A Minibinder Against a Glyoxalase-Family Protein: Reading the Interface Edit by Edit

The target is a glyoxalase/fosfomycin resistance/dioxygenase domain-containing protein from Pedobacter, and the binder is a minibinder of 72 residues. All the structures here, and all the verdicts on binding, were computed from predicted complexes; nothing was measured.

Target sequence: MSNVIRYASVYIQNETESISFYTQYLKFTFCENVKLGVDEEWWILRKDERAETGIILIKLSTKALSKSTLILHTHDCILAYCRLREAGATELSTPLYSSLGLSFSFYDPNGNKIMLLEERKYNDLEI

Starting binder sequence: SSEMIALIVEVFLGAFDQEEREARSPNPDRRALFESKMQVLLERYPDDPEALSAAARRLFRRFRARIRAERQ

Folding the sequences together gives this model.
């Protein structure tokens, strides 16, 4: 048995707007709403019902205090960039290579940073 | 769409230029060759953005390896 990342979480201010962002642009599916007392509420998103990982949108009674960065996998970073632009997404950074691979970023409505990363493949060295 | 196809090519050309800048290894002949091969792919997949992007991604990886191998 080993520990794995099950959920990443971000703070949100408006659940309707935030769920729409993650489902429309990033193709997550809303799965579950959970209330944790009077001060905290969760919306659980996964790619589908069988997905082993997902995102939890966390709404607190108080003002959200921090912004998070989510790094999401894409198998085709450039196509993802182009499709998001066509869908109307704004403030996308230019796709650039780093040691991790090819990626770009943009922001959700709460100021959380979303990075789409196409990881480097081995065997890219042939001519 | 033709707009999506053109955008894909534009973004790959920009990514190529960025790779040359970061490697400090500009080469106009290599750049022109990359652009020429991108045009061939555009003509081969005029209505299939996924196929164009997949082929262009393979091409880009090969040129990135050349850029890095030829730096300094």
């Amino acid at each position: 048995m080993s520990n794995v990342i099950r959920y990443a979480s971000v703070y949100i201010q408006n659940e309707t707007e935030s769920i729409s962002f993650y489902t429309q642009y990033l193709k997550f599916t809303f799965c579950e709403n959970v209330k944790l007392g009077v001060d905290e509420e969760w919306w659980i998103l996964r790619k589908d019902e069988r997905a082993e990982t997902g995102i939890i949108l966390i709404k607190l009674s108080t003002k959200a205090l921090s912004k998070s960065t989510l790094i999401l996998h894409t198998h085709d970073c450039i196509l993802a960039y182009c499709r998001l632009r066509e869908a109307g997404a704004t403030e996308l950074s230019t796709p650039l290579y780093s040691s991790l691979g090819l990626s770009f970023s943009f922001y959700d409505p709460n100021g959380n940073k979303i990075m789409l990363l196409e990881e480097r493949k081995y065997n890219d060295l042939e001519i | 769409s033709s707009e999506m196809i053109a955008l894909i090519v534009e973004v790959f050309l920009g990514a190529f230029d960025q790779e040359e800048r970061e490697a400090r290894s500009p080469n106009p002949d290599r750049r022109a060759l990359f652009e020429s091969k991108m045009q061939v792919l555009l003509e081969r997949y005029p209505d299939d953005p996924e196929a164009l992007s997949a082929a262009a991604r393979r091409l880009f990886r090969r040129f990135r390896a050349r850029i890095r191998a030829e730096r300094q």

In the starting model, two binder helices lay against the target. The first ran along a target helix: the binder's M4, L7, I8, V11 and F12 packed against a stretch from I78 to E86, with C82 near the middle, and Q18 reached L96 on a neighboring strand. The third helix was more polar. Its E50 paired with the target's R83, S53 hydrogen-bonded to D76, R57 formed salt bridges with D76 and E118, and R61 did so with E118 and D124. F60 and R64 packed on Y97, with R64 also close to the like-charged R120. Substitutions were tried in turn, each on the best design so far, the incumbent.

The first variant changed L to S at position 7, on the first helix, where L7 packed on the target's C82 and R85. Set against the starting design, it was predicted to be the superior binder, and it became the incumbent. In the model, S7 hydrogen-bonded to R85. A small polar side chain probably suits a charged neighbor better than a greasy one does.

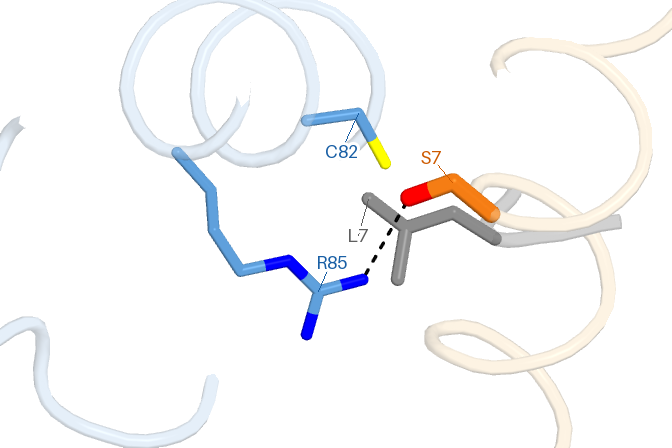
L to S at position 7, with the old side chain in gray, the new one in orange and the target's C82 and R85 in blue. Only one of the repeated predictions is pictured each time, with dashes for its possible hydrogen bonds; the text goes by what most predictions agree on, which may be fewer bonds.

Next came I to A at position 8, one residue along. I8 packed on the target's L79 and C82. With this substitution made, the binder was predicted to grip the target far more loosely than the incumbent did, so I8 stayed. The whole pose shifted, leaving A8 with only a faint contact to I78. M4 lost its packing on R83 and E86, and S7 its hydrogen bond to R85, while F12, A15 and Q18 found new contacts on the strands. The likely reason is lost bulk: alanine is too small to fill the space isoleucine had occupied.

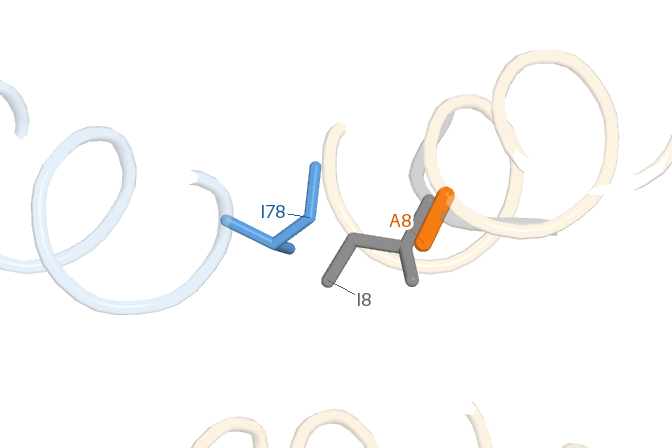
I to A at position 8, with the old binder laid onto the new pose and the target's I78 shown.

The third variant put L in place of V at position 11, where V11 packed on the target's I78, Y81, C82 and P95. The substitution was predicted to be neutral for binding, and the incumbent was kept. L11 still packed on I78 and Y81. Elsewhere, E10 lost a salt bridge with R85, while Q18 gained a hydrogen bond to the backbone of Y97. One greasy side chain had replaced another, which may be why little changed.

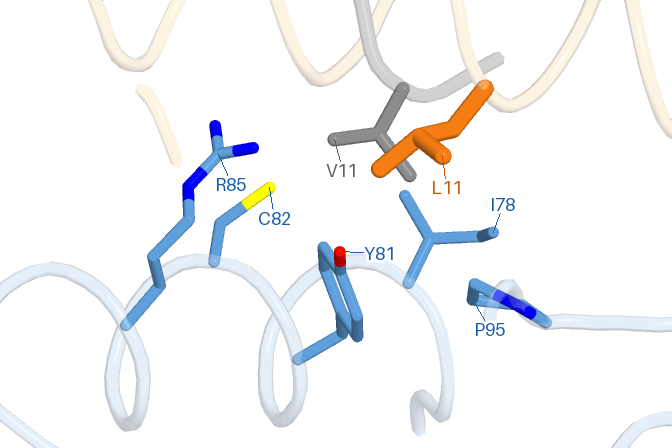
V to L at position 11, beside the target's I78, Y81, C82, R85 and P95.

On the third helix, S was changed to E at position 53, where S53 hydrogen-bonded to the target's D76. Applied to the incumbent, this was predicted to disfavor binding strongly, and it was dropped. The model gave no trustworthy placement for the variant, so there are no new contacts to read. Charge offers a plausible reason, since glutamate would bring a second negative group close to D76.

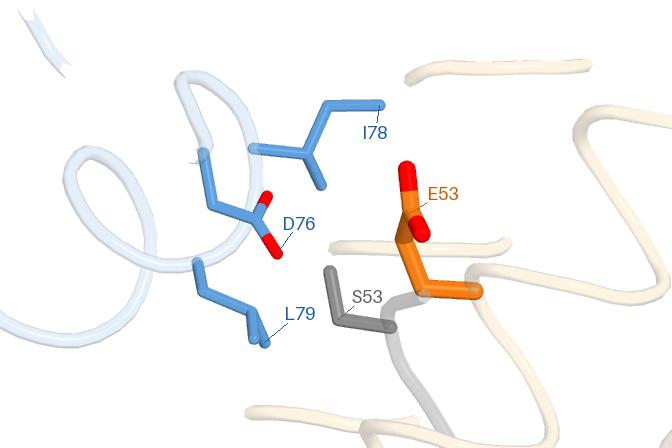
S to E at position 53, near the target's D76, I78 and L79.

Attention returned to the first helix with A to F at position 15, where A15 made only slight contact with the target's P95. Variant against incumbent, predicted binding came out as a tie, and A15 stayed. This was despite a broad new contact surface, with F15 packing on I78, P95, L96, Y97 and L102. Losses elsewhere may have offset it: V11 no longer packed on C82, Q18 left L96, and S53 lost its hydrogen bond to D76.

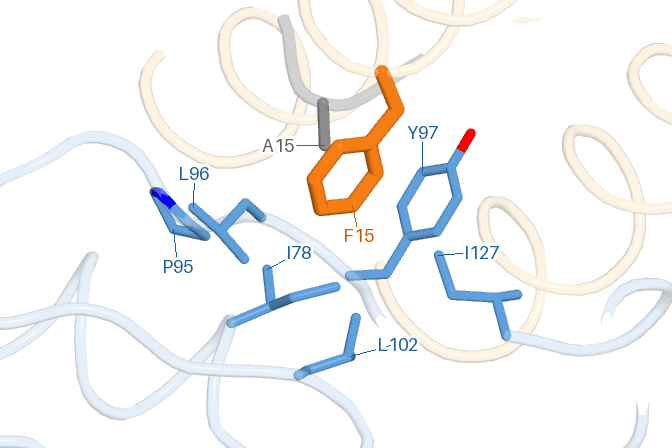
A to F at position 15, with the target's I78, P95, L96, Y97, L102 and I127.

Position 50 was then changed from E to W. E50 packed on the target's L79 and formed a salt bridge with R83. Set against the incumbent, the W variant was predicted to be far inferior, and E50 was retained. No reliable pose came out of the modelling. Tryptophan carries no charge to pair with R83, so the loss of that salt bridge is a reasonable suspect.

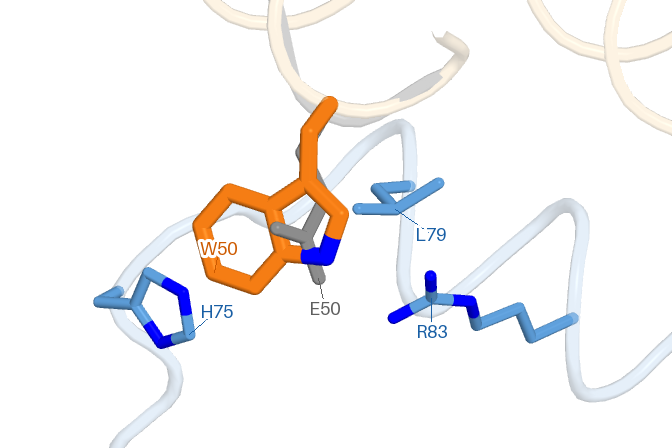
E to W at position 50, with the variant laid onto the earlier design's pose and the target's H75, L79 and R83 shown.

Position 11 came up again, this time as V to D, with V11 still packed on the target's I78, Y81, C82 and P95. Once this was made, the binder was predicted to hold the target far more loosely than the incumbent did, and V11 stayed. Again the model settled on no dependable pose. A negative charge probably sits badly among mostly greasy neighbors.

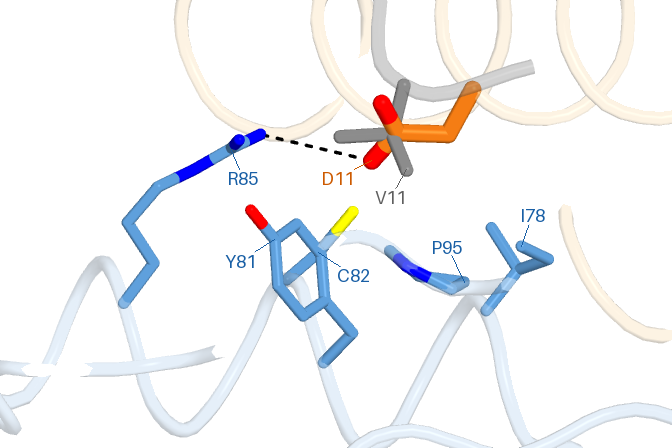
V to D at position 11, facing the target's I78, Y81, C82, R85 and P95.

The next variant carried R to D at position 57. R57 packed on the target's D76 and formed salt bridges with D76 and E118. The substitution was predicted to be severely detrimental to binding the target, and it was not kept. No pose could be trusted here either. The inference is simple: aspartate reverses the charge, so attraction to two acidic residues would become repulsion.

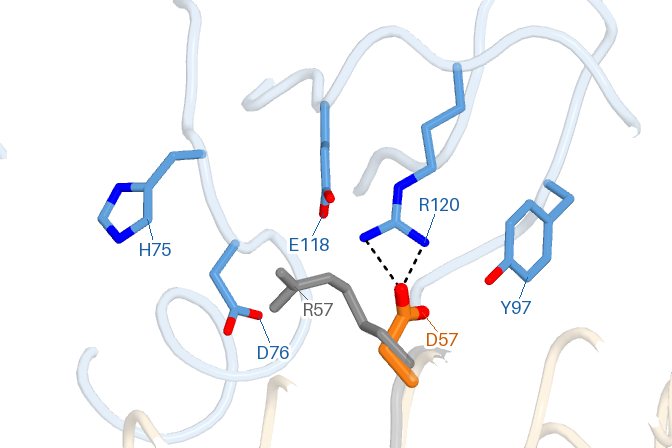
R to D at position 57, near the target's H75, D76, Y97, E118 and R120.

V to R at position 11 tested the opposite charge at the same spot, against the same four target residues. Applied to the incumbent, it was predicted to disfavor binding strongly, and V11 remained. R11 still packed on I78, Y81 and P95, and Q18 and R57 gained hydrogen bonds to the target's backbone, but E10 lost its salt bridge with R85 and R61 its packing on D124. These contacts don't fully account for so large a drop. Since L was tolerated here and both D and R were not, charge itself may be the problem.

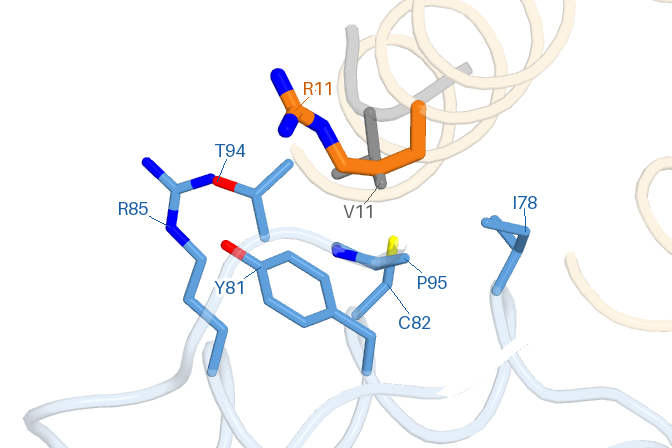
V to R at position 11, among the target's I78, Y81, C82, R85, T94 and P95.

Two substitutions then came together: S to D at position 53, where S53 hydrogen-bonded to the target's D76, and R to K at position 64, where R64 packed on Y97. Variant against incumbent, the predicted advantage went heavily to the incumbent, and neither change was carried forward. With no convincing pose, the two effects can't be separated. An acid beside D76 is a likely contributor, in line with S to E at the same position, but the part played by K64 is unknown.

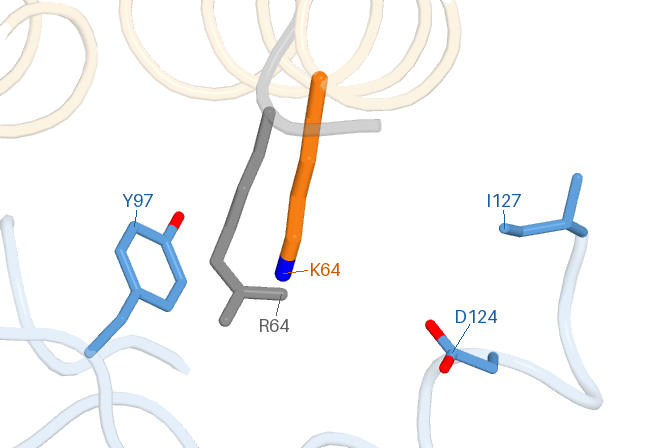
R to K at position 64, near the target's Y97, D124 and I127.

Position 15 was revisited with A to L, replacing the alanine that only grazed the target's P95. Set against the incumbent, this variant was predicted to be the superior binder, and it became the new incumbent. L15 packed on L102. A greasy side chain meeting a greasy strand residue is a sensible explanation, though F, which touched more of the target, had brought no predicted gain.

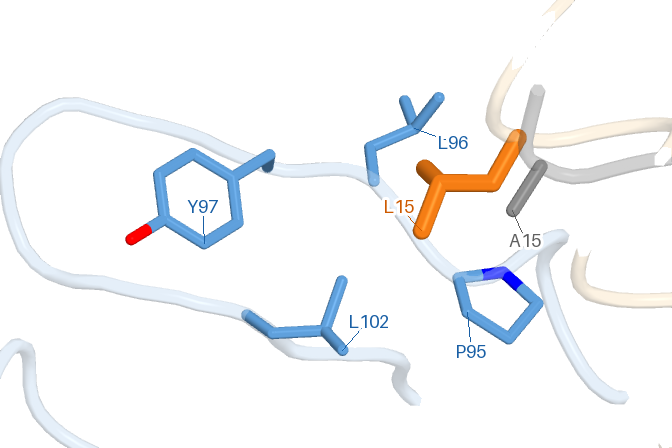
A to L at position 15, near the target's P95, L96, Y97 and L102.

A to T at position 54 followed, on the third helix, where A54 had only a faint contact with the target's D76. With threonine in place, the binder was predicted to grip the target about as tightly as the incumbent did, and A54 was kept. T54 made the same faint contact, so the position probably lies too far out to matter much.

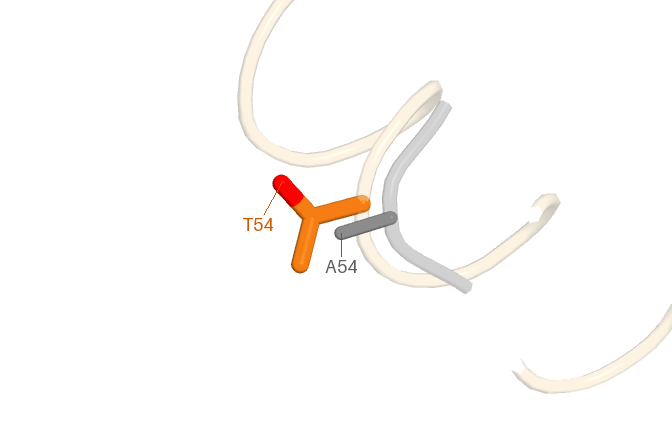
A to T at position 54, where no target residue is close enough to be drawn.

Next, L was changed to M at position 15, where L15 packed on the target's L102. The substitution was predicted to be neutral for binding, and L15 stayed. M15 packed on both I78 and L102, and R57 gained packing on E118. Both side chains are greasy and of similar size, which fits the result.

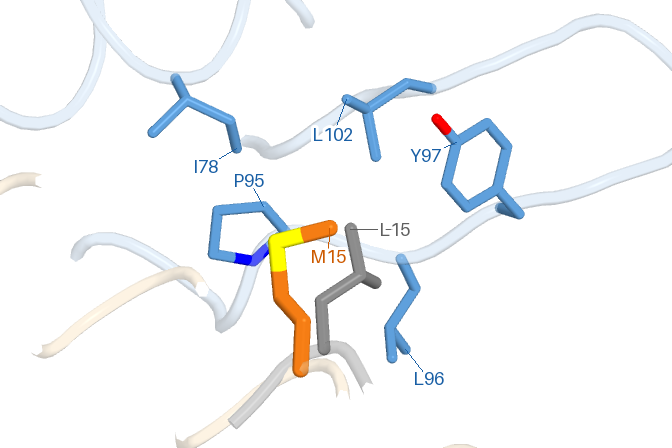
L to M at position 15, with the target's I78, P95, L96, Y97 and L102.

Position 8 was then changed from I to N, where I8 packed on the target's C82. Applied to the incumbent, this was predicted to disfavor binding strongly, and I8 was kept. N8 still packed on C82, but S7 lost its hydrogen bond to R85, S53 its own to D76, and R64 its packing on Y97. Asparagine is polar where isoleucine is greasy, a probable source of the trouble.

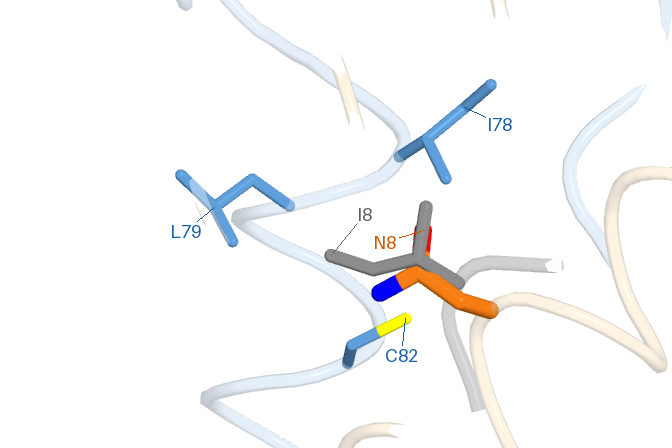
I to N at position 8, beside the target's I78, L79 and C82.

Another pair came together: E to Q at position 19, where E19 made slight contact with the target's Y97, and R to L at position 61, where R61 formed a salt bridge with D124. Variant against incumbent, the predicted advantage went to the variant, and both changes were carried forward. Q19 touched Y97 as lightly as before, while L61 packed on Y97 and D124. L15 also gained packing on I78, and R57 gave up its salt bridge with D76 while packing on L102. The extra greasy contact with Y97 may have helped, but the pair was never split, so neither substitution can claim the credit.

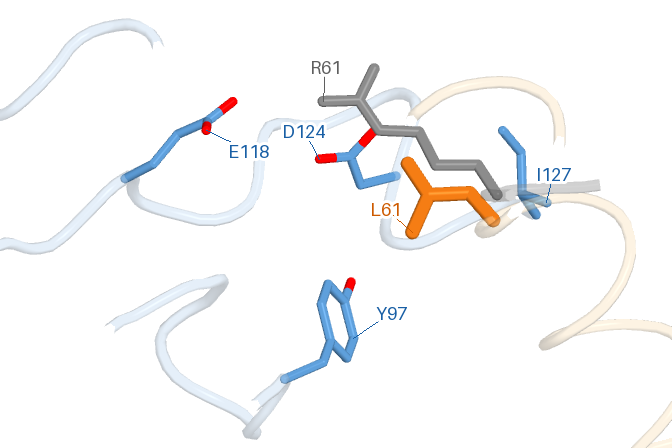
R to L at position 61, near the target's Y97, E118, D124 and I127.

Finally, L was changed to Y at position 15, where L15 now packed on the target's I78, L96 and L102. Set against the incumbent, the Y variant was predicted to be far inferior, and L15 stayed. Y15 kept all three contacts and added Y97, yet V11 lost its packing on P95, Q18 its hydrogen bond to the backbone of Y97, and F60 its packing on Y97. The bulkier ring may have disturbed its neighbors, though the contacts alone don't settle the matter.

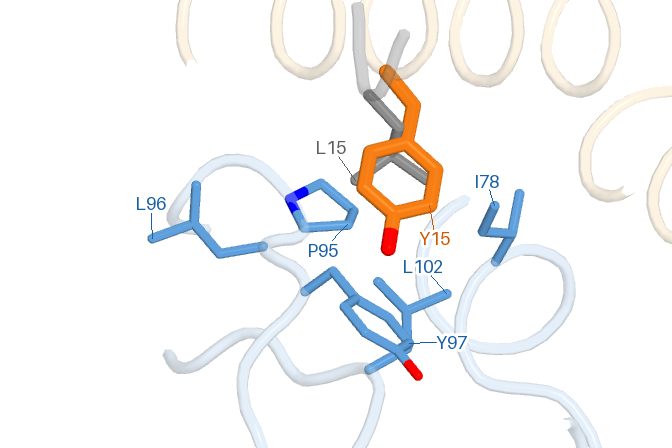
L to Y at position 15, with the target's I78, P95, L96, Y97 and L102.

The best design overall was therefore the one carrying S7, L15, Q19 and L61, and it was predicted to bind far better than the starting design.

Final binder sequence: SSEMIASIVEVFLGLFDQQEREARSPNPDRRALFESKMQVLLERYPDDPEALSAAARRLFLRFRARIRAERQ

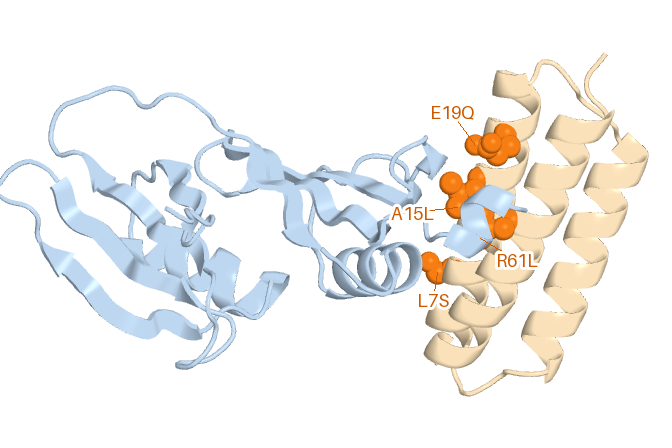
The whole final complex, with the target in pale blue, the binder in pale orange and the side chains that differ from the start as orange spheres.

What does this target want from a binder? On the first helix, the predictions favor greasy side chains facing the target helix around I78 and C82. Position 8 needs isoleucine's bulk and greasiness, since both A and N were predicted to be far worse. Position 11 accepts V or L but neither charge tried. Position 15 favors L or M, which reach I78 and L102; F offered no predicted gain over alanine, and Y was predicted to be much worse than L, so more contact is not automatically better. Position 7 is the exception on this helix, favoring a small polar serine beside R85.

On the third helix, charge matters most. The predictions favor keeping E50 opposite R83 and R57 near the acidic D76 and E118, and keeping acids away from position 53, where serine can hydrogen-bond to D76. Leucine at position 61 looks promising against Y97, but it was only tested along with Q19. Lysine at position 64 remains unresolved, and position 54 seems to matter little. M4, F12, Q18 and F60 also touch the target in the final model, but they were never varied, so their importance is still a guess.